# A minibinder against a cyclic-phosphate processing Receiver domain-containing protein

The target was a cyclic-phosphate processing Receiver domain-containing protein, and the sequence used may represent a single domain of it. Its binding site was largely helical, with contributions from neighbouring loops, and mixed hydrophobic, polar and charged side chains.

Target sequence: MQEKINLYVDDLRDCPEGFVIAHTVEHAKYYLQNFQINVLSLDHDLGTDDQGNLLPTGYDLIKHICEYGLRIEKIYLHTDNAVGRENMYQTLLGAQRRGFIDKDIKIYNYSVTPNKYS

Starting minibinder, 71 residues: SMAERRSRLNSFLVDEALEQIRKARADLRADPGDRAKAAALQKVLDVVGGFLADNPDIDEKLRAKLRAAGQ

At the start, binder helix 1 ran past target Lys63, Cys66, Glu67 and Tyr68 and the stretch from Thr91 to Phe100. Binder helix 2 lay near target Asp60, Lys63 and Val83. Each round made one edit to the incumbent, the best design so far, and was judged against it. All structures and outcomes were computed, and none was confirmed by experiment.

## Helix 1 and its partners

Round 1 introduced R5K, a predicted setback for binding. Binder Arg5 had hydrogen-bonded to the backbone of target Cys66, Glu67 and Phe100 while resting against Phe100. The lysine variant could not be placed reliably on the target. Lysine lacks arginine's broad array of hydrogen-bond donors, which may have mattered in this particular background.

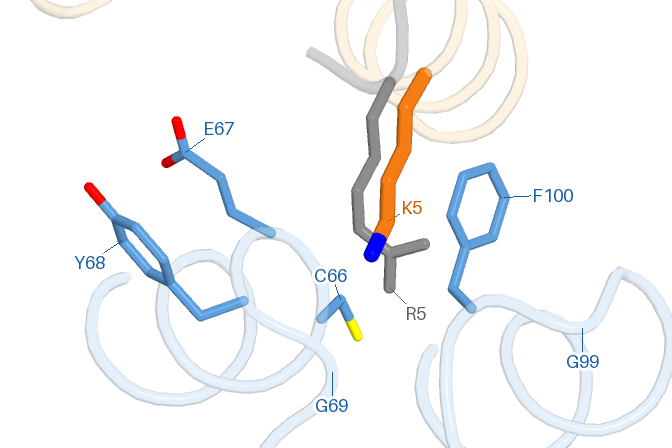
R5K near target Cys66, Glu67 and Phe100, with the old side chain in gray, the new one in orange and target residues in blue. Each close-up shows one of several predicted models, with close polar atoms joined by dashes; the description keeps to bonds found in a majority of the models.

In round 2, incorporating L13I reduced predicted affinity. Binder Leu13 had lain against target Lys63, and the variant gave no trustworthy bound arrangement. Isoleucine branches closer to the backbone and may have suited the helix or its packing less well.

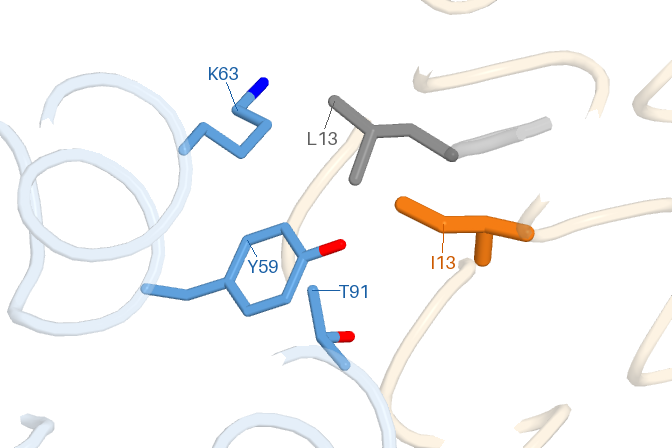
L13I beside target Tyr59, Lys63 and Thr91.

For Q20F, in round 3, the computed change in binding was a large increase. Binder Gln20 had only grazed target Asn87, whereas Phe20 packed against both Val83 and Asn87. Elsewhere, binder Arg6 gained packing with target Glu67 and a hydrogen bond to Tyr68, and binder Val47 met target His44. The ring probably covered an underused surface and helped seat both helices. Q20F was carried forward.

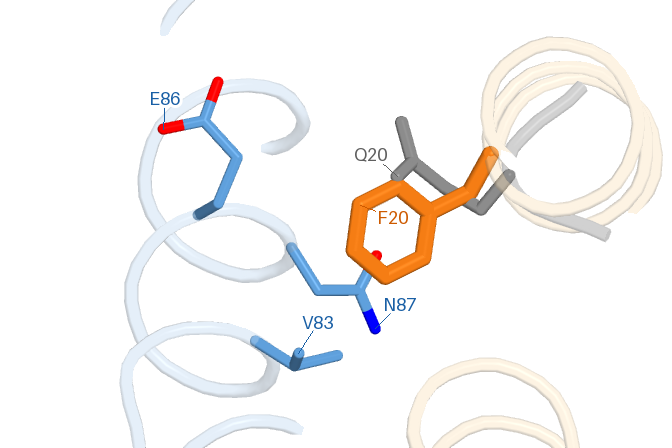
Q20F beside target Val83, Glu86 and Asn87.

## The face of helix 2

The effect of K43G in round 4 was about neutral for predicted binding, and the incumbent stayed. Binder Lys43 had leaned on target Val83, which glycine hardly reached, and binder Phe20 traded its contact with target Val83 for Gln90. The lysine side chain apparently contributed little.

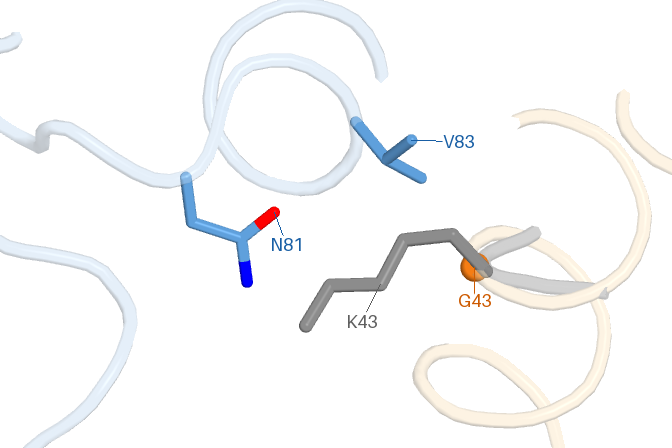
K43G beside target Asn81 and Val83.

In round 5, F51Y rendered the binder far less potent in the prediction. Binder Phe51 had contacted target Tyr59, Asp60 and Lys63, but tyrosine kept only Lys63. Binder Asn55 and Arg6 lost their respective hydrogen bonds to target Asp60 and Tyr68, and binder Val47 left target Val83. The added hydroxyl may have been too bulky or too costly to bury there.

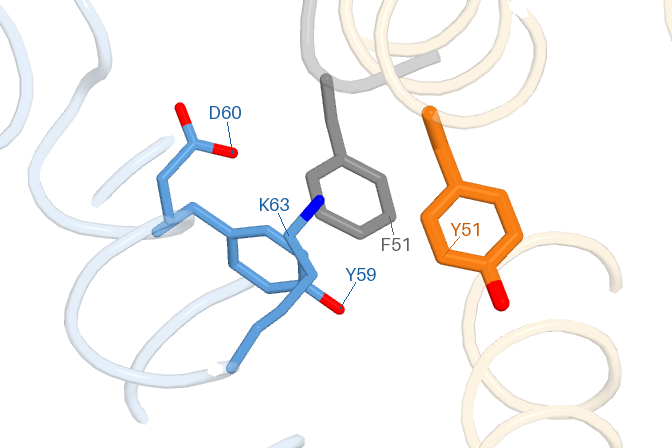
F51Y beside target Tyr59, Asp60 and Lys63.

## Along the target helix from Val83 to Arg98

Introduced in round 6, E16N was a setback for modelled binding. Binder Glu16 had made only glancing contact with target Tyr59, Gln90 and Thr91. Asparagine formed hydrogen bonds to target Asn87 and Thr91, while binder Val47 lost target His44. New hydrogen bonds must repay the cost of displacing water, and these may not have compensated for losing glutamate's charge or reach.

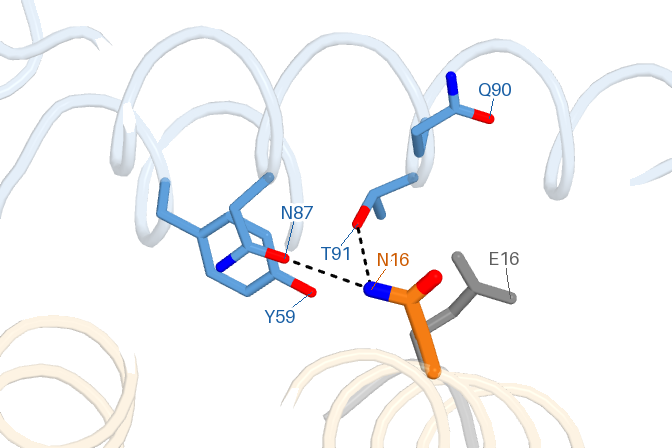
E16N among target Tyr59, Asn87, Gln90 and Thr91.

Incorporating F12Q in round 7 lowered the expected affinity. Binder Phe12 had nestled among target Thr91, Gly94, Ala95, Arg98 and Phe100. With glutamine the binder docked differently, and residue 12 lay against target Leu54. This suggested that the hydrophobic ring helped fix the binder's orientation.

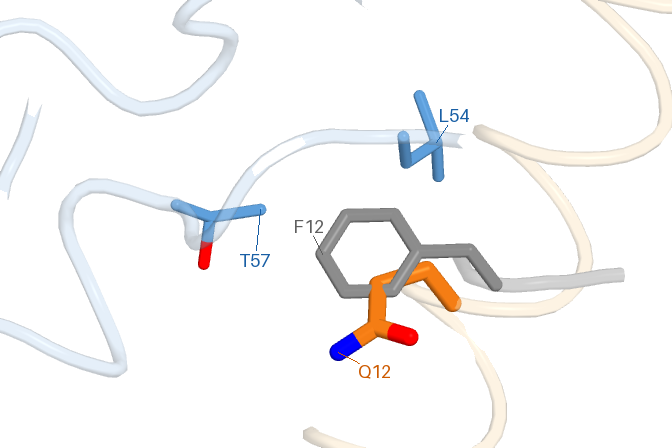
F12Q near target Leu54 and Thr57, with the old binder laid onto the new pose.

Round 8 tested K43Q, with essentially no change in predicted binding, and the edit was not kept. Binder Gln43 rested on target Val83 as lysine had, so the positive charge appeared dispensable.

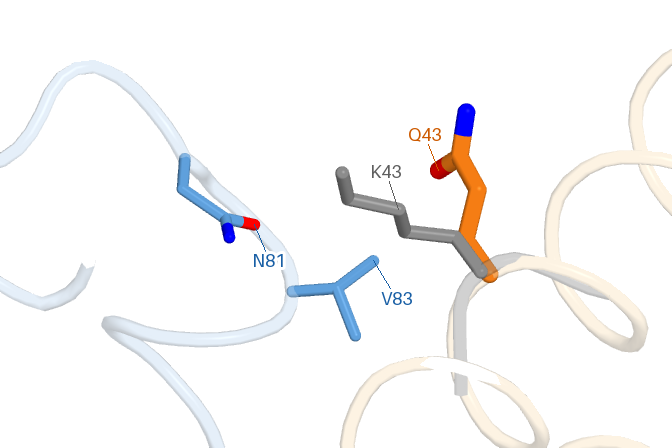
K43Q beside target Asn81 and Val83.

## Helix 1 from Arg5 to Glu16

In round 9, L9V was strongly unfavorable for computed binding. Binder Val9 touched the same target residues as Leu9: Cys66, Glu67 and Phe100. However, binder Phe20 and Lys43 both lost target Val83, and binder Arg6 lost its hydrogen bond to target Tyr68 and came near the like-charged Lys63. Binder Asn55 gained a hydrogen bond to that lysine. The shorter, beta-branched valine may have kept its partners only by shifting the rest of the interface.

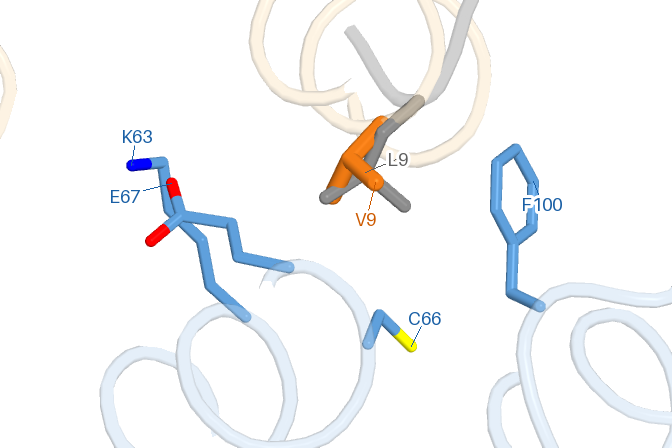
L9V among target Lys63, Cys66, Glu67 and Phe100.

Round 10 repeated R5K, now alongside Phe20, and left the binder's predicted potency about the same. The edit was not adopted. Of the contacts made by binder Arg5, lysine retained only a hydrogen bond to the backbone of target Glu67. Binder Arg6 also lost its packing on target Glu67 and its bond to Tyr68. The contrast with round 1 suggested that an interface supported by Phe20 depended less on Arg5.

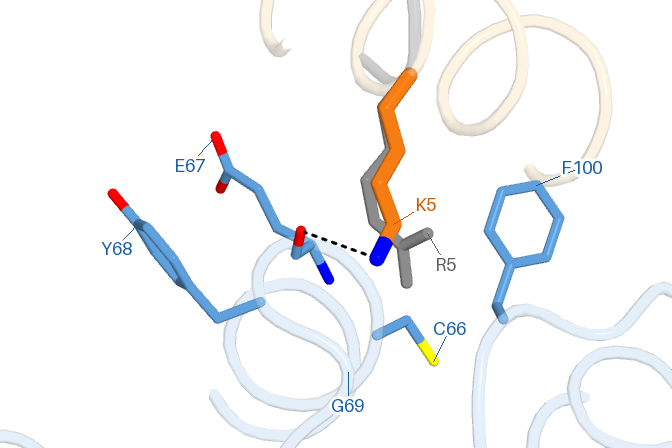
R5K near target Cys66, Glu67, Tyr68 and Phe100.

Introduced in round 11, F12H was a major setback for predicted binding. The binder again adopted another orientation, with His12 against target Leu54 instead of the pocket between Thr91 and Phe100. Histidine is aromatic but smaller and more polar than phenylalanine, so a ring alone seemed insufficient.

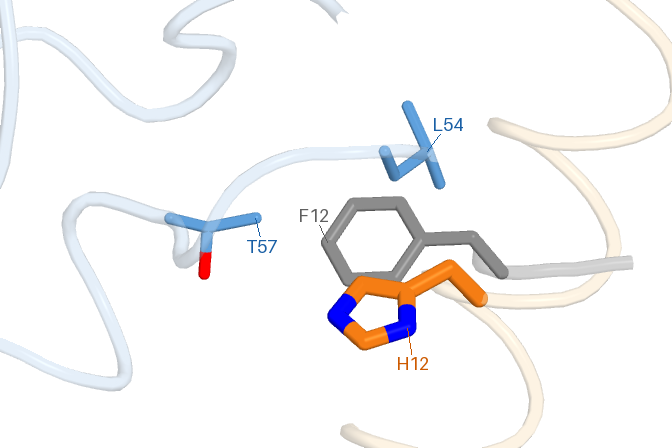
F12H near target Leu54 and Thr57, with the old binder superimposed on the new pose.

Incorporating E16L in round 12 sharply reduced modelled affinity. Binder Leu16 packed against target Gln90 and Thr91, which glutamate had only brushed. Binder Phe20 switched from target Val83 to Gln90, binder Val47 lost target His44, and binder Arg6 lost its bond to target Tyr68. As with asparagine, closer contact at position 16 came with losses elsewhere, perhaps because it disturbed how the helices sat.

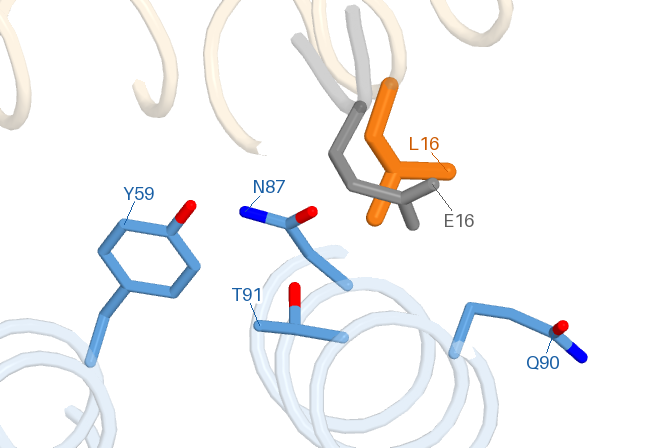
E16L among target Tyr59, Asn87, Gln90 and Thr91.

For R6K, in round 13, the predicted change in binding was a large decrease. Binder Lys6 preserved the packing and salt bridge with target Glu67 but not the hydrogen bond to Tyr68. Binder Phe20 moved from target Val83 to Gln90, and binder Val47 lost target His44 and Val83. Arginine's reach and shape probably mattered beyond its charge. The Tyr68 bond alone could not explain the result, since round 10 had lost it without a clear penalty.

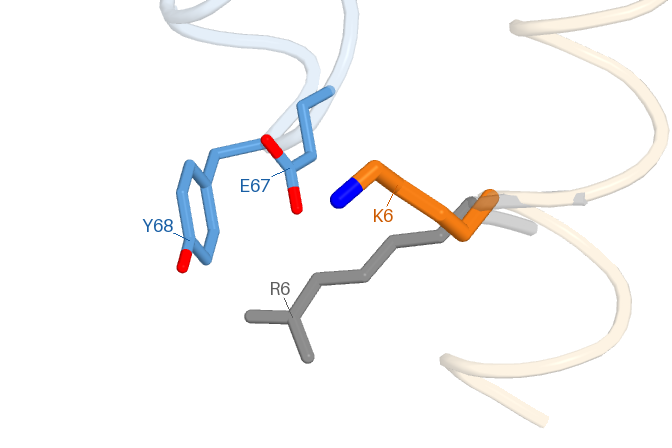
R6K beside target Glu67 and Tyr68.

## The surfaces around target Asp60, Phe100 and Val83

In round 14, D54R was favorable for predicted binding. Binder Asp54, on helix 2, had held a negative charge close to target Asp60. Arginine formed a salt bridge with that aspartate and packed against target Pro56, plausibly turning repulsion into attraction. D54R joined Q20F in the incumbent.

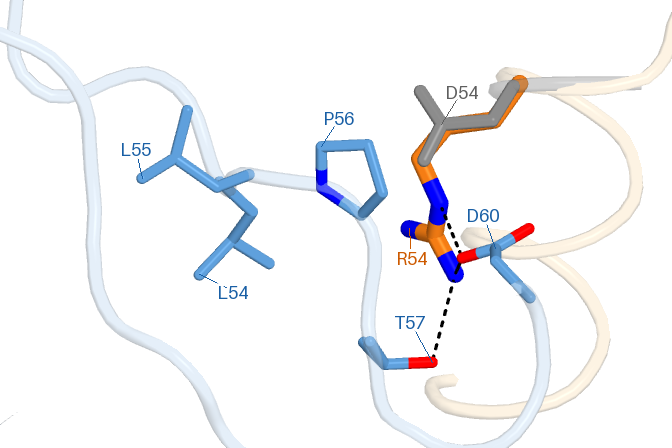
D54R near target Pro56, Thr57 and Asp60.

In round 15, F12S rendered the binder much less potent by computation. No dependable docking emerged for the variant. Small, polar serine presumably could not fill the space that binder Phe12 had occupied between target Thr91 and Phe100, in keeping with the glutamine and histidine results.

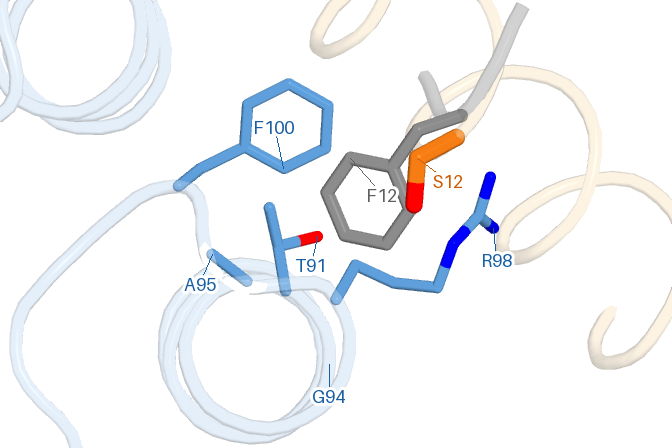
F12S near target Thr91, Gly94, Ala95, Arg98 and Phe100, with the variant laid onto the earlier design's pose.

Round 16 introduced K43G into the new incumbent, a roughly neutral change for predicted binding that was not kept. Binder Lys43 now had a hydrogen bond to target Asn81 as well as packing on Val83. Glycine lost the bond and scarcely met Val83, and binder Arg54 came away from target Pro56. None of these contacts appeared essential.

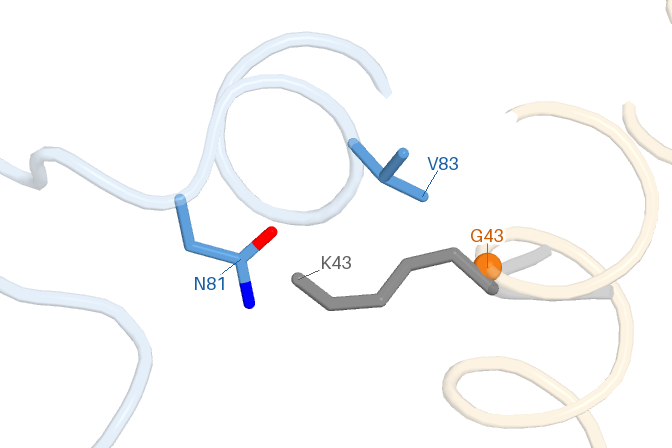
K43G next to target Asn81 and Val83.

## The whole interface

The best design was Q20F+D54R. Its predicted binding was far better than that of the start, and its interface was modelled with confidence.

Final sequence: SMAERRSRLNSFLVDEALEFIRKARADLRADPGDRAKAAALQKVLDVVGGFLARNPDIDEKLRAKLRAAGQ

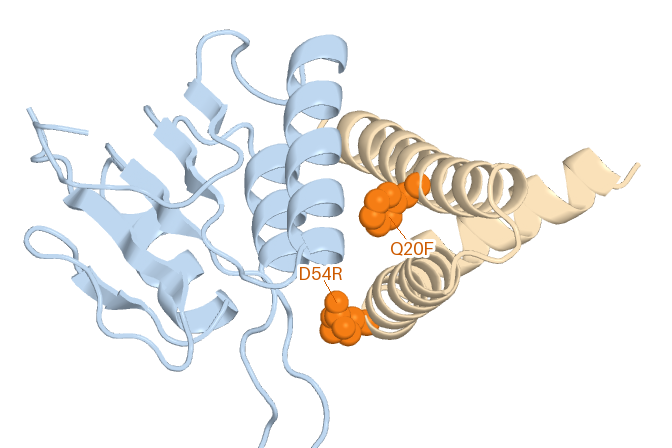
The final complex, with the target in pale blue, the binder in pale orange and the Q20F+D54R side chains as orange spheres.

The predictions favored a binder built around well-fitted hydrophobic side chains. On helix 1 these were Phe12 in the target pocket between Thr91 and Phe100, Leu9 against target Cys66, Glu67 and Phe100, and Phe20 over target Val83, Glu86 and Asn87. Binder Leu13, on target Lys63, was preferred to isoleucine in the starting background. On helix 2, Phe51 suited the surface formed by target Tyr59, Asp60 and Lys63.

Among the binder's charged positions, the predictions favored arginine at 6 facing target Glu67, arginine at 54 facing target Asp60, and glutamate at 16 despite its sparse contacts. Position 43 tolerated glycine or glutamine, and position 5 tolerated lysine once Phe20 was present. The choices they disfavored were polar replacements at 12, beta-branched residues at 9 and 13, a ring hydroxyl at 51, lysine at 6, asparagine or leucine at 16, and a negative charge beside target Asp60.